# Reading a minibinder interface on an NADPH-dependent FMN reductase-like protein

The surface covered by this 89-residue minibinder consisted of largely hydrophobic β-strands, the helix at the N-terminus, some acidic loops and part of the helical region near the C-terminus. It belonged to an NADPH-dependent FMN reductase-like domain-containing protein from Lactobacillaceae.

Target sequence: MIAQWFYENLPTDELEFELIDLATFDLPFLDEKALPQTMQYEHEKTKLWSQTIQSLDGFIFIVPQYNWGYPAVLKNALDYLYQEWANKPACLVTFGGHGGTQAQIALRLVMQGLKMPTLAVAPQITLAPSASTEETLAILETYRPLLPAITADFNRLL

Starting binder: GDDDDGPDSPRGRKRREDEENGEKFRIMLVFEWVSETERRMHPWFYEQRRAKRVDPEAAADLYDSIEDPEDKLYFLVFVRRAKERLAEW

The two are predicted to dock like this:
């Protein structure tokens, strides 16, 4: 719902947006013998993931806060690669009962380690676990004014 | 840095060339779908946006395949929003 709302409402006159569902890509837990810095990948799925990331210019990470962090599936996807991330700007979108503030901090540290510039616009979306579809969409509408600012931040960092 | 004109970074030069040739920088939204219905809705929306039209038959087919009444409602709201935004695609 949240990712789809961003996808349908982000301005596309200067940027092209695409979605990737980490569950559908289905990366196993990291099982590469060489360090990602070497780019010496053995598994075909790792090579496909590397090619996918190499083809992209920037990222919007859209994640819940779990235990003051972000989901393990994202950390695993990030850990597979190293050089492919470098110098590509990232927008950090977190959500949860308190907007995912701790997940923002945890992600920013990883972005720094991967040499990824982070956008100044980093939505922290407060959502109750029991929020209905209508309540969630209404809350997301309050963030609509940030969408041009996200585009502007990408344009400045690209 | 080993570029000629434009911004100081290689990414900035690529951006200028992409704009001149009608190509755009590609931004990936990285997330995890929470339901099977949402996983099915996105490919449908991507095709409508790429084709710059909302196909009523494709929408009806996806709608009829949804079992959860709340997901059906979400899909209807989603189709309506897609139609309202069509001129901006």

The binder's strand, Arg26 to Phe31, paired with target residues Glu16 to Leu22 on one side and Asp57 to Ile62 on the other, while its second and fourth helices met the target's N-terminal helix. All structures and shifts in binding here were computed, not measured. Each round started from the best design so far, the incumbent, and was compared with it.

## Round 1: R11L

R11L was expected to leave the strength of the complex about unchanged. Arg11, in the binder's first helix, had rested against target Leu158, whereas leucine found no lasting partner. That contact appeared dispensable, and the starting design remained the incumbent.

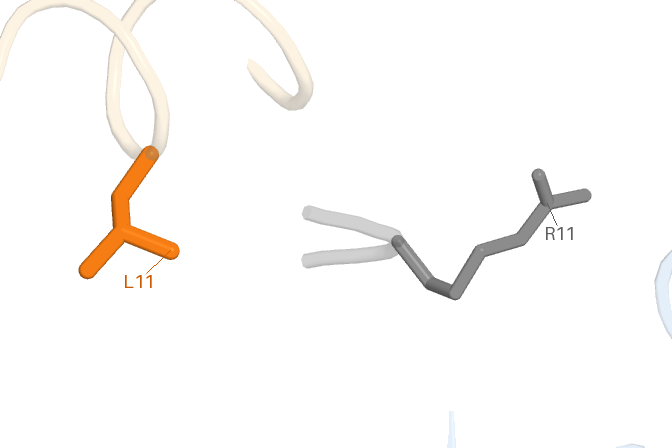
R11L, with the old binder overlaid on the new pose, the old side chain gray and the new one orange; target residues, otherwise blue, are too distant to appear. The close-ups each come from a single predicted structure, whose polar contacts are dashed; the discussion ignores those that don't recur across predictions.

## Round 2: K24H

The predicted consequence of K24H was preserved binding. The binder's loop residue Lys24 had hydrogen-bonded to the backbone of target Thr12. Histidine bonded to the backbone of target Glu14 instead and still lay along the same loop. It looked like an even trade and was not kept.

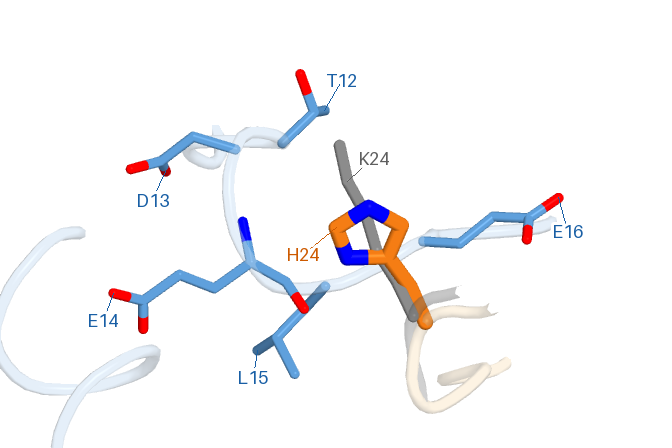
K24H beside target residues Thr12 to Glu16.

## Round 3: Y46Q+V77Y

With Y46Q+V77Y adopted, the target was predicted to be held more tightly. In the binder's second helix, Tyr46 had only grazed target Tyr7; Gln46 packed against target Tyr7 and Leu19 and hydrogen-bonded to the latter's backbone.

In the fourth helix, Val77 had scarcely reached target Leu137. The longer Tyr77 lay against target Trp5 and Leu137 and hydrogen-bonded to Trp5 and Glu141. Both positions gained real partners, so neither could take sole credit. The pair became part of the incumbent.

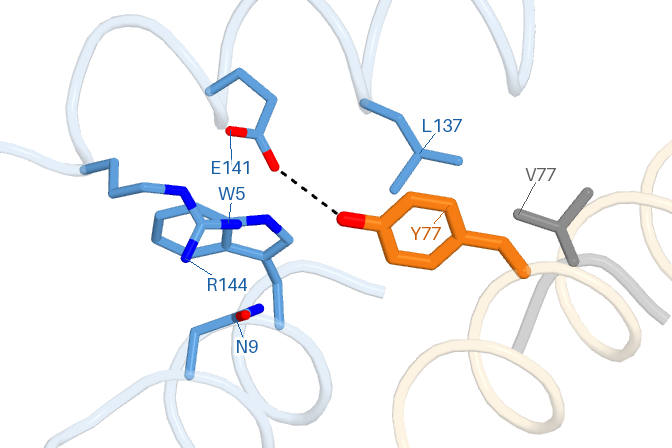
V77Y among target Trp5, Asn9, Leu137, Glu141 and Arg144.

## Round 4: L29Y+H42F

The L29Y+H42F variant was modelled as binding much like the incumbent. On the binder's strand, Leu29 had sat among target Phe6, Tyr7, Phe17, Leu19, Ile60 and Ile62. Tyrosine met target Ala3, Leu19 and Asp21 instead and lost the backbone pairing with Glu18. In the second helix, Phe42 still touched target Gln4 but lacked histidine's hydrogen bond. The contacts did not explain why these losses cost so little. Neither change was kept.

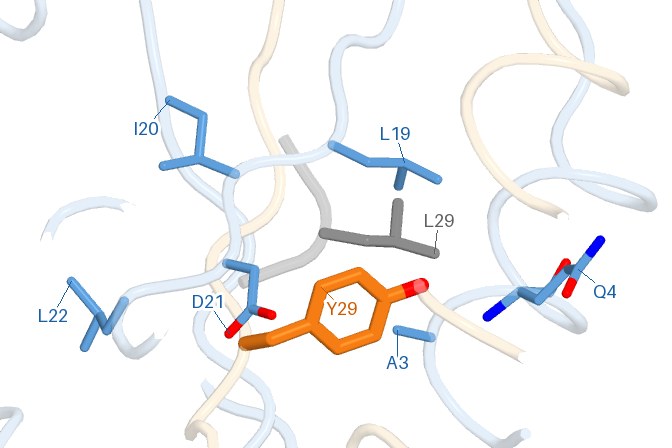
L29Y, with the old binder overlaid on the new pose, near target Ala3, Gln4 and Leu19 to Leu22.

## Round 5: L73S

The computed interface with L73S was likely as good as the incumbent's. Leu73, in the binder's fourth helix, had only brushed target Thr133 and Glu134, and serine just reached Thr133. There was apparently little to lose, and the incumbent stayed.

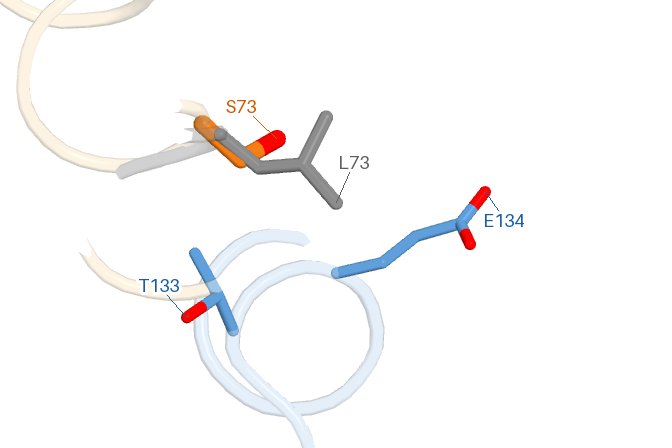
L73S next to target Thr133 and Glu134.

## Round 6: M28G

Introducing M28G gave tighter predicted binding. Met28, on the binder's strand, had packed against target Ile20, Leu56 and Phe59. Glycine gave all that up and retained only the backbone hydrogen bonds to target Gly58 and Ile60. Contacts alone did not account for the gain, though methionine may have been crowded there. Gly28 was carried forward.

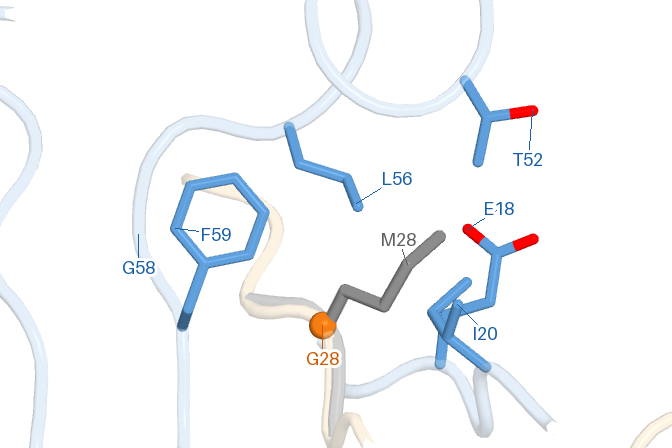
M28G with target Glu18, Ile20, Thr52, Leu56, Gly58 and Phe59.

## Round 7: V34E

V34E was expected to strengthen the complex. Val34, in the loop after the binder's strand, had no consistent partner, while glutamate hydrogen-bonded to the backbone of target Met1 and Ile2. A carboxylate suits the exposed amide groups at the start of a helix, which plausibly explained the benefit. Glu34 joined the incumbent.

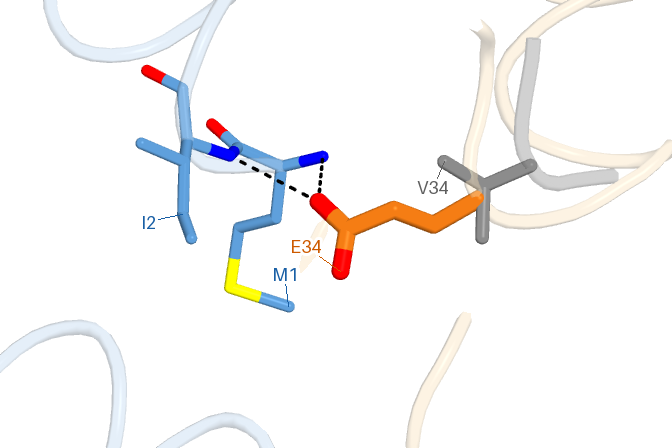
V34E beside target Met1 and Ile2.

## Round 8: V30T

The modelled consequence of V30T was weakened binding. Threonine kept this binder strand position's backbone pairing and its packing against target Ile20, Leu22 and Phe61. The two side chains have similar shapes, so the likely cost was burying a hydroxyl among nonpolar neighbours. Val30 stayed.

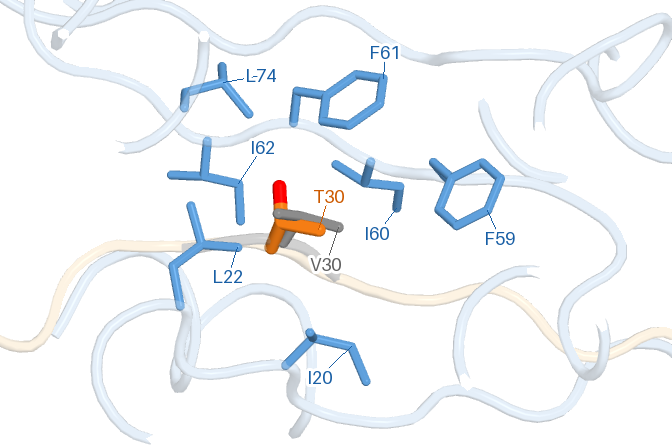
V30T among target residues including Ile20, Leu22, Phe61 and Leu74.

## Round 9: F31T

With F31T in place, the target was predicted to be held more weakly. Phe31, at the end of the binder's strand, had covered target Ala3, Leu19, Ile20 and Asp21. Threonine packed only against target Ala3 and Ile62, and a new hydrogen bond to the Ile62 backbone apparently could not make up for the ring. The change was dropped.

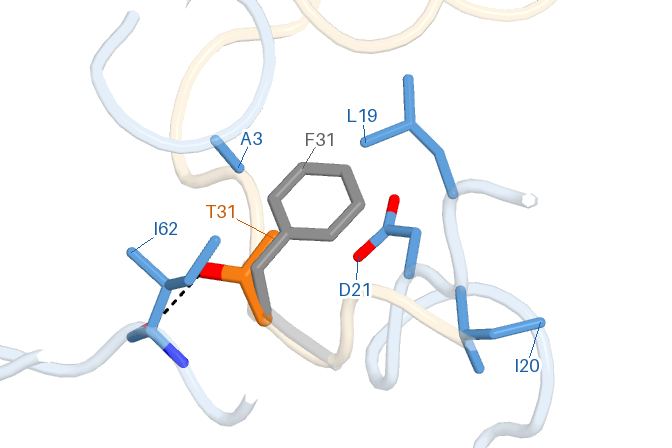
F31T with target Ala3, Leu19, Ile20, Asp21 and Ile62.

## Round 10: F31V

The F31V variant was computed to be a weaker binder than the incumbent. Valine preserved the backbone pairing with target Ile20 and Leu22, but its side chain reached only Ala3. Since small polar and small nonpolar residues had both fallen short, the ring's broad surface was probably what mattered. The binder kept Phe31.

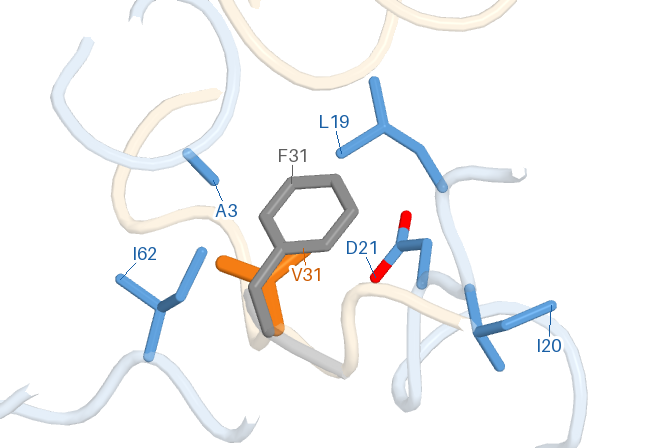
F31V with target Ala3, Leu19, Ile20, Asp21 and Ile62.

## Round 11: E38I+R85M

The computed interface with E38I+R85M was likely far worse than the incumbent's. Glu38, in the binder's second helix, had hydrogen-bonded to the backbone of target Met1, and isoleucine lost touch with the target. Arg85, in the fourth helix, had formed a salt bridge with target Glu8 and bonded to the backbone of Tyr7 and Glu8; methionine merely grazed Glu8. Polar contacts vanished at both sites, so the blame could not be divided. The pair was discarded.

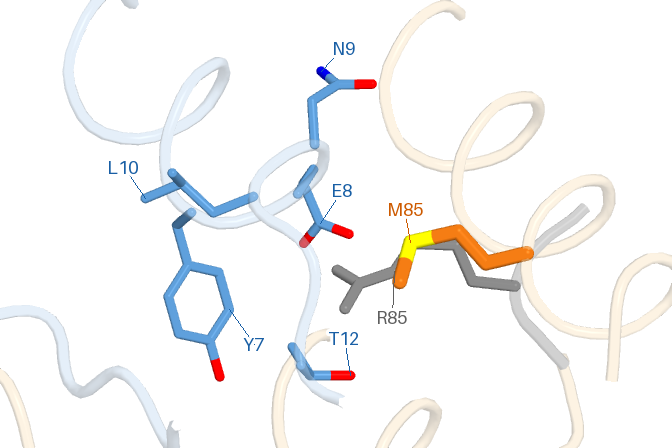
R85M near target Tyr7, Glu8, Asn9, Leu10 and Thr12.

## Round 12: F25W+R49I

Introducing F25W+R49I gave far looser predicted binding. In the loop before the binder's strand, Trp25 kept phenylalanine's contacts with target Glu16, Asp57 and Leu158 and added Leu15. In the second helix, Ile49 lost arginine's packing against target Tyr7 and its salt bridge with Glu8. That loss was the more visible suspect, but tryptophan's bulk could not be ruled out. The incumbent stood.

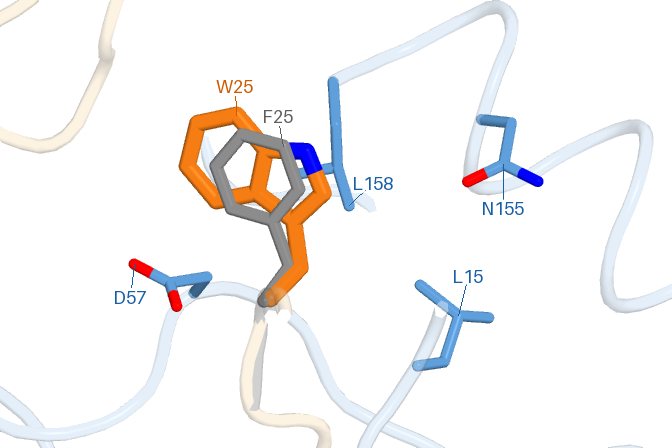
F25W beside target Leu15, Asp57, Asn155 and Leu158.

## Round 13: F78Y

F78Y was expected to weaken the complex greatly. Phe78, in the binder's fourth helix, had nestled against target Gln4, Trp5 and Glu8. Tyrosine kept those neighbours and added hydrogen bonds to the backbone of target Met1 and Trp5, so its own contacts did not explain the drop. Fitting the hydroxyl may have disturbed the surroundings, since binder Arg49 lost its salt bridge with target Glu8. Phe78 was retained.

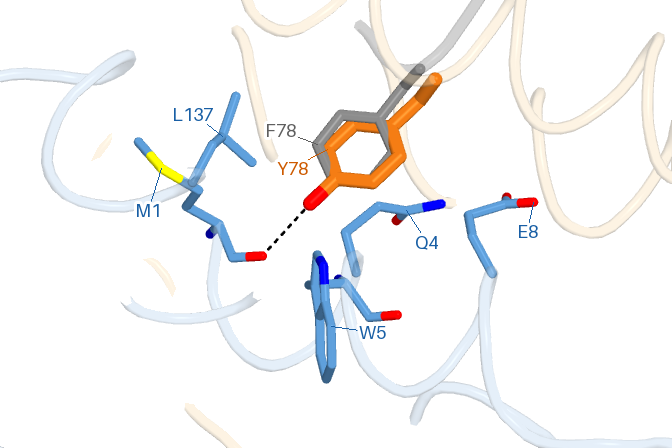
F78Y among target Met1, Gln4, Trp5, Glu8 and Leu137.

## Round 14: R49E

The predicted consequence of R49E was weakened binding. Glutamate in the binder's second helix still lay against target Tyr7 and also hydrogen-bonded to it, but arginine's salt bridge with target Glu8 was gone. In line with round 12, this suggested that positive charge was useful beside that acidic residue. Arg49 stayed.

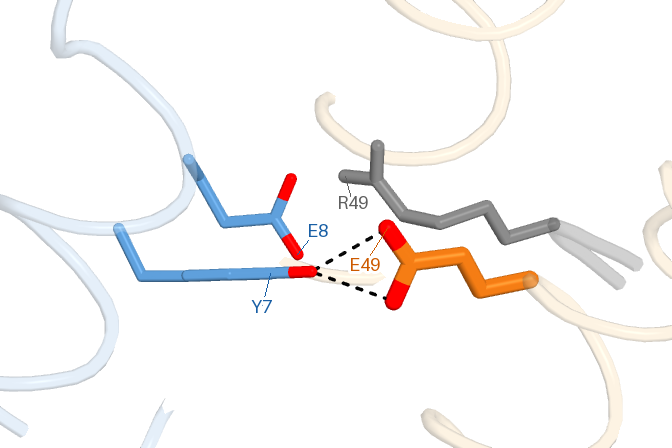
R49E next to target Tyr7 and Glu8.

## Round 15: W33P

With W33P adopted, the target was expected to be held more tightly. The binder's loop residue Trp33 had touched target Gln4, Leu19 and Asp21 and hydrogen-bonded to Asp21. Proline kept only the packing against Asp21, while binder His42 gained a hydrogen bond to that residue and binder Lys14 a salt bridge with target Asp57. Proline restricts the backbone and may have steadied the loop in a useful shape. It was carried forward.

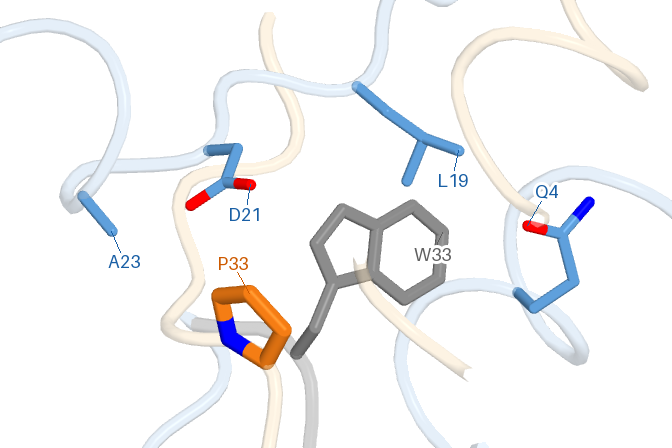
W33P with target Gln4, Leu19, Asp21 and Ala23.

## Round 16: K14R+Y74M

The K14R+Y74M variant was modelled as a stronger binder than the incumbent. In the binder's first helix, Arg14 kept lysine's salt bridge with target Asp57 and also packed against it. In the fourth helix, Tyr74 had touched target Met1 and Thr133, while Met74 touched only Met1. Arginine's broader charged group or methionine's flexibility could have helped, but the two were not tested apart. Both were kept.

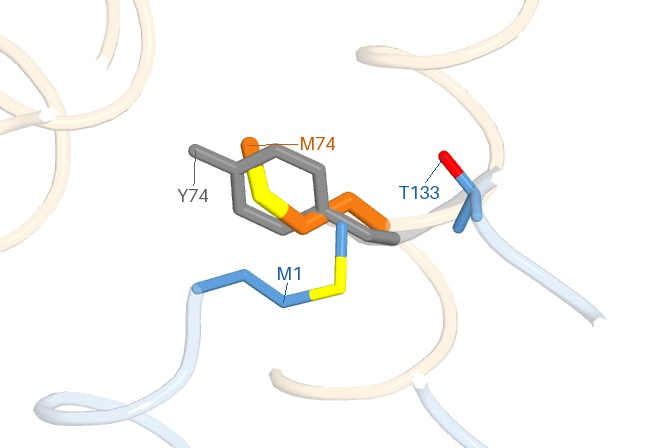
Y74M near target Met1 and Thr133.

## Round 17: E36D

The computed interface with E36D was likely on a par with the incumbent's. Neither acid at this position in the binder's second helix made lasting contact with the target, so shortening the side chain presumably mattered little. Glu36 remained.

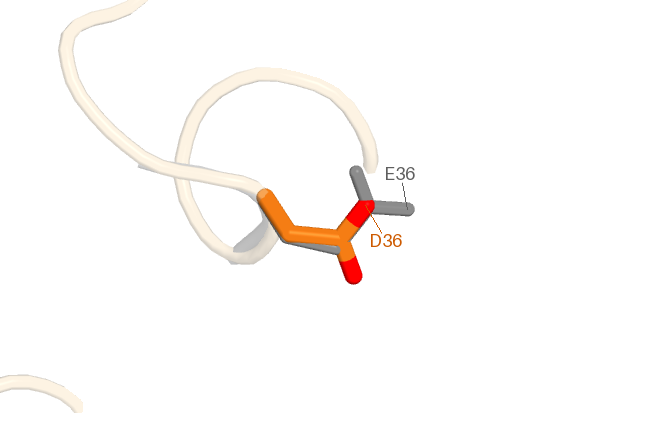
E36D, with no target residue near enough to show.

## Round 18: R85L

Introducing R85L left predicted binding about steady. Binder Arg85 had hydrogen-bonded to target Thr12 and the backbone of Glu8 and Leu10, whereas leucine only skimmed Glu8 and Thr12. Binder Trp89 picked up a bond to target Thr12, perhaps compensating. Arginine thus seemed replaceable, which cast suspicion on E38I in round 11 without isolating it. The incumbent was unchanged.

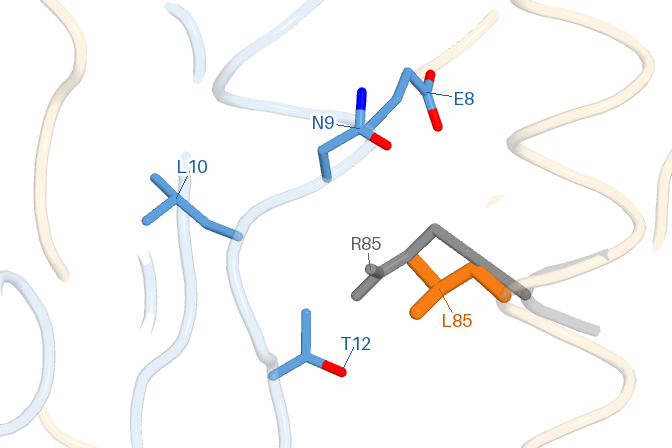
R85L beside target Glu8, Asn9, Leu10 and Thr12.

## The resulting design and what this target wants

The best design came from round 16 and carried K14R+M28G+W33P+V34E+Y46Q+Y74M+V77Y. It was predicted to bind far better than the start, with a confidently modelled interface.

Final binder: GDDDDGPDSPRGRRRREDEENGEKFRIGLVFEPESETERRMHPWFQEQRRAKRVDPEAAADLYDSIEDPEDKLMFLYFVRRAKERLAEW

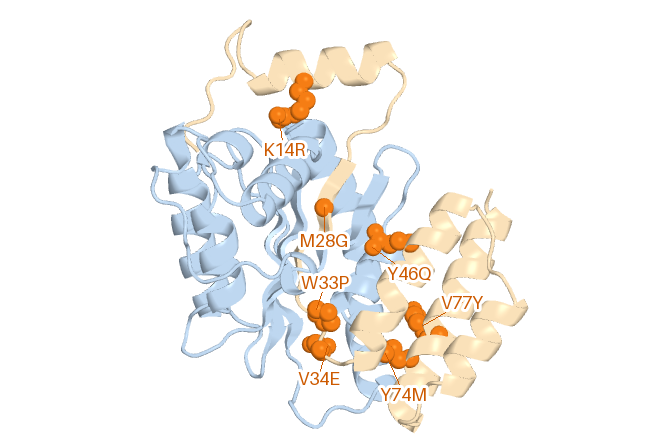
The whole final complex, with the target pale blue, the binder pale orange and the side chains that differ from the start as orange spheres.

The predictions favored a binder strand paired with the target along both edges, with nonpolar Ile27, Leu29 and Val30, glycine at 28 and an aromatic ring at 31, although position 29 tolerated tyrosine alongside H42F. In the next loop they favored Pro33 and Glu34, though the latter's hydrogen bonds did not persist in the final model.

Around the target's N-terminal helix, they favored a binder with phenylalanine at 78, positive charge at 49, the hydrogen-bonding Gln46 and Tyr77 together, and probably Glu38. Arg14, facing target Asp57, was favored jointly with Met74. Binder positions 11, 24, 36, 73 and 85 each tolerated the single change tried.

The changes to avoid, by these predictions, were a hydroxyl added at binder position 30 or 78, a small side chain at 31, an acid at 49, and the pairs E38I+R85M and F25W+R49I, both of which replaced charged contact residues with nonpolar ones.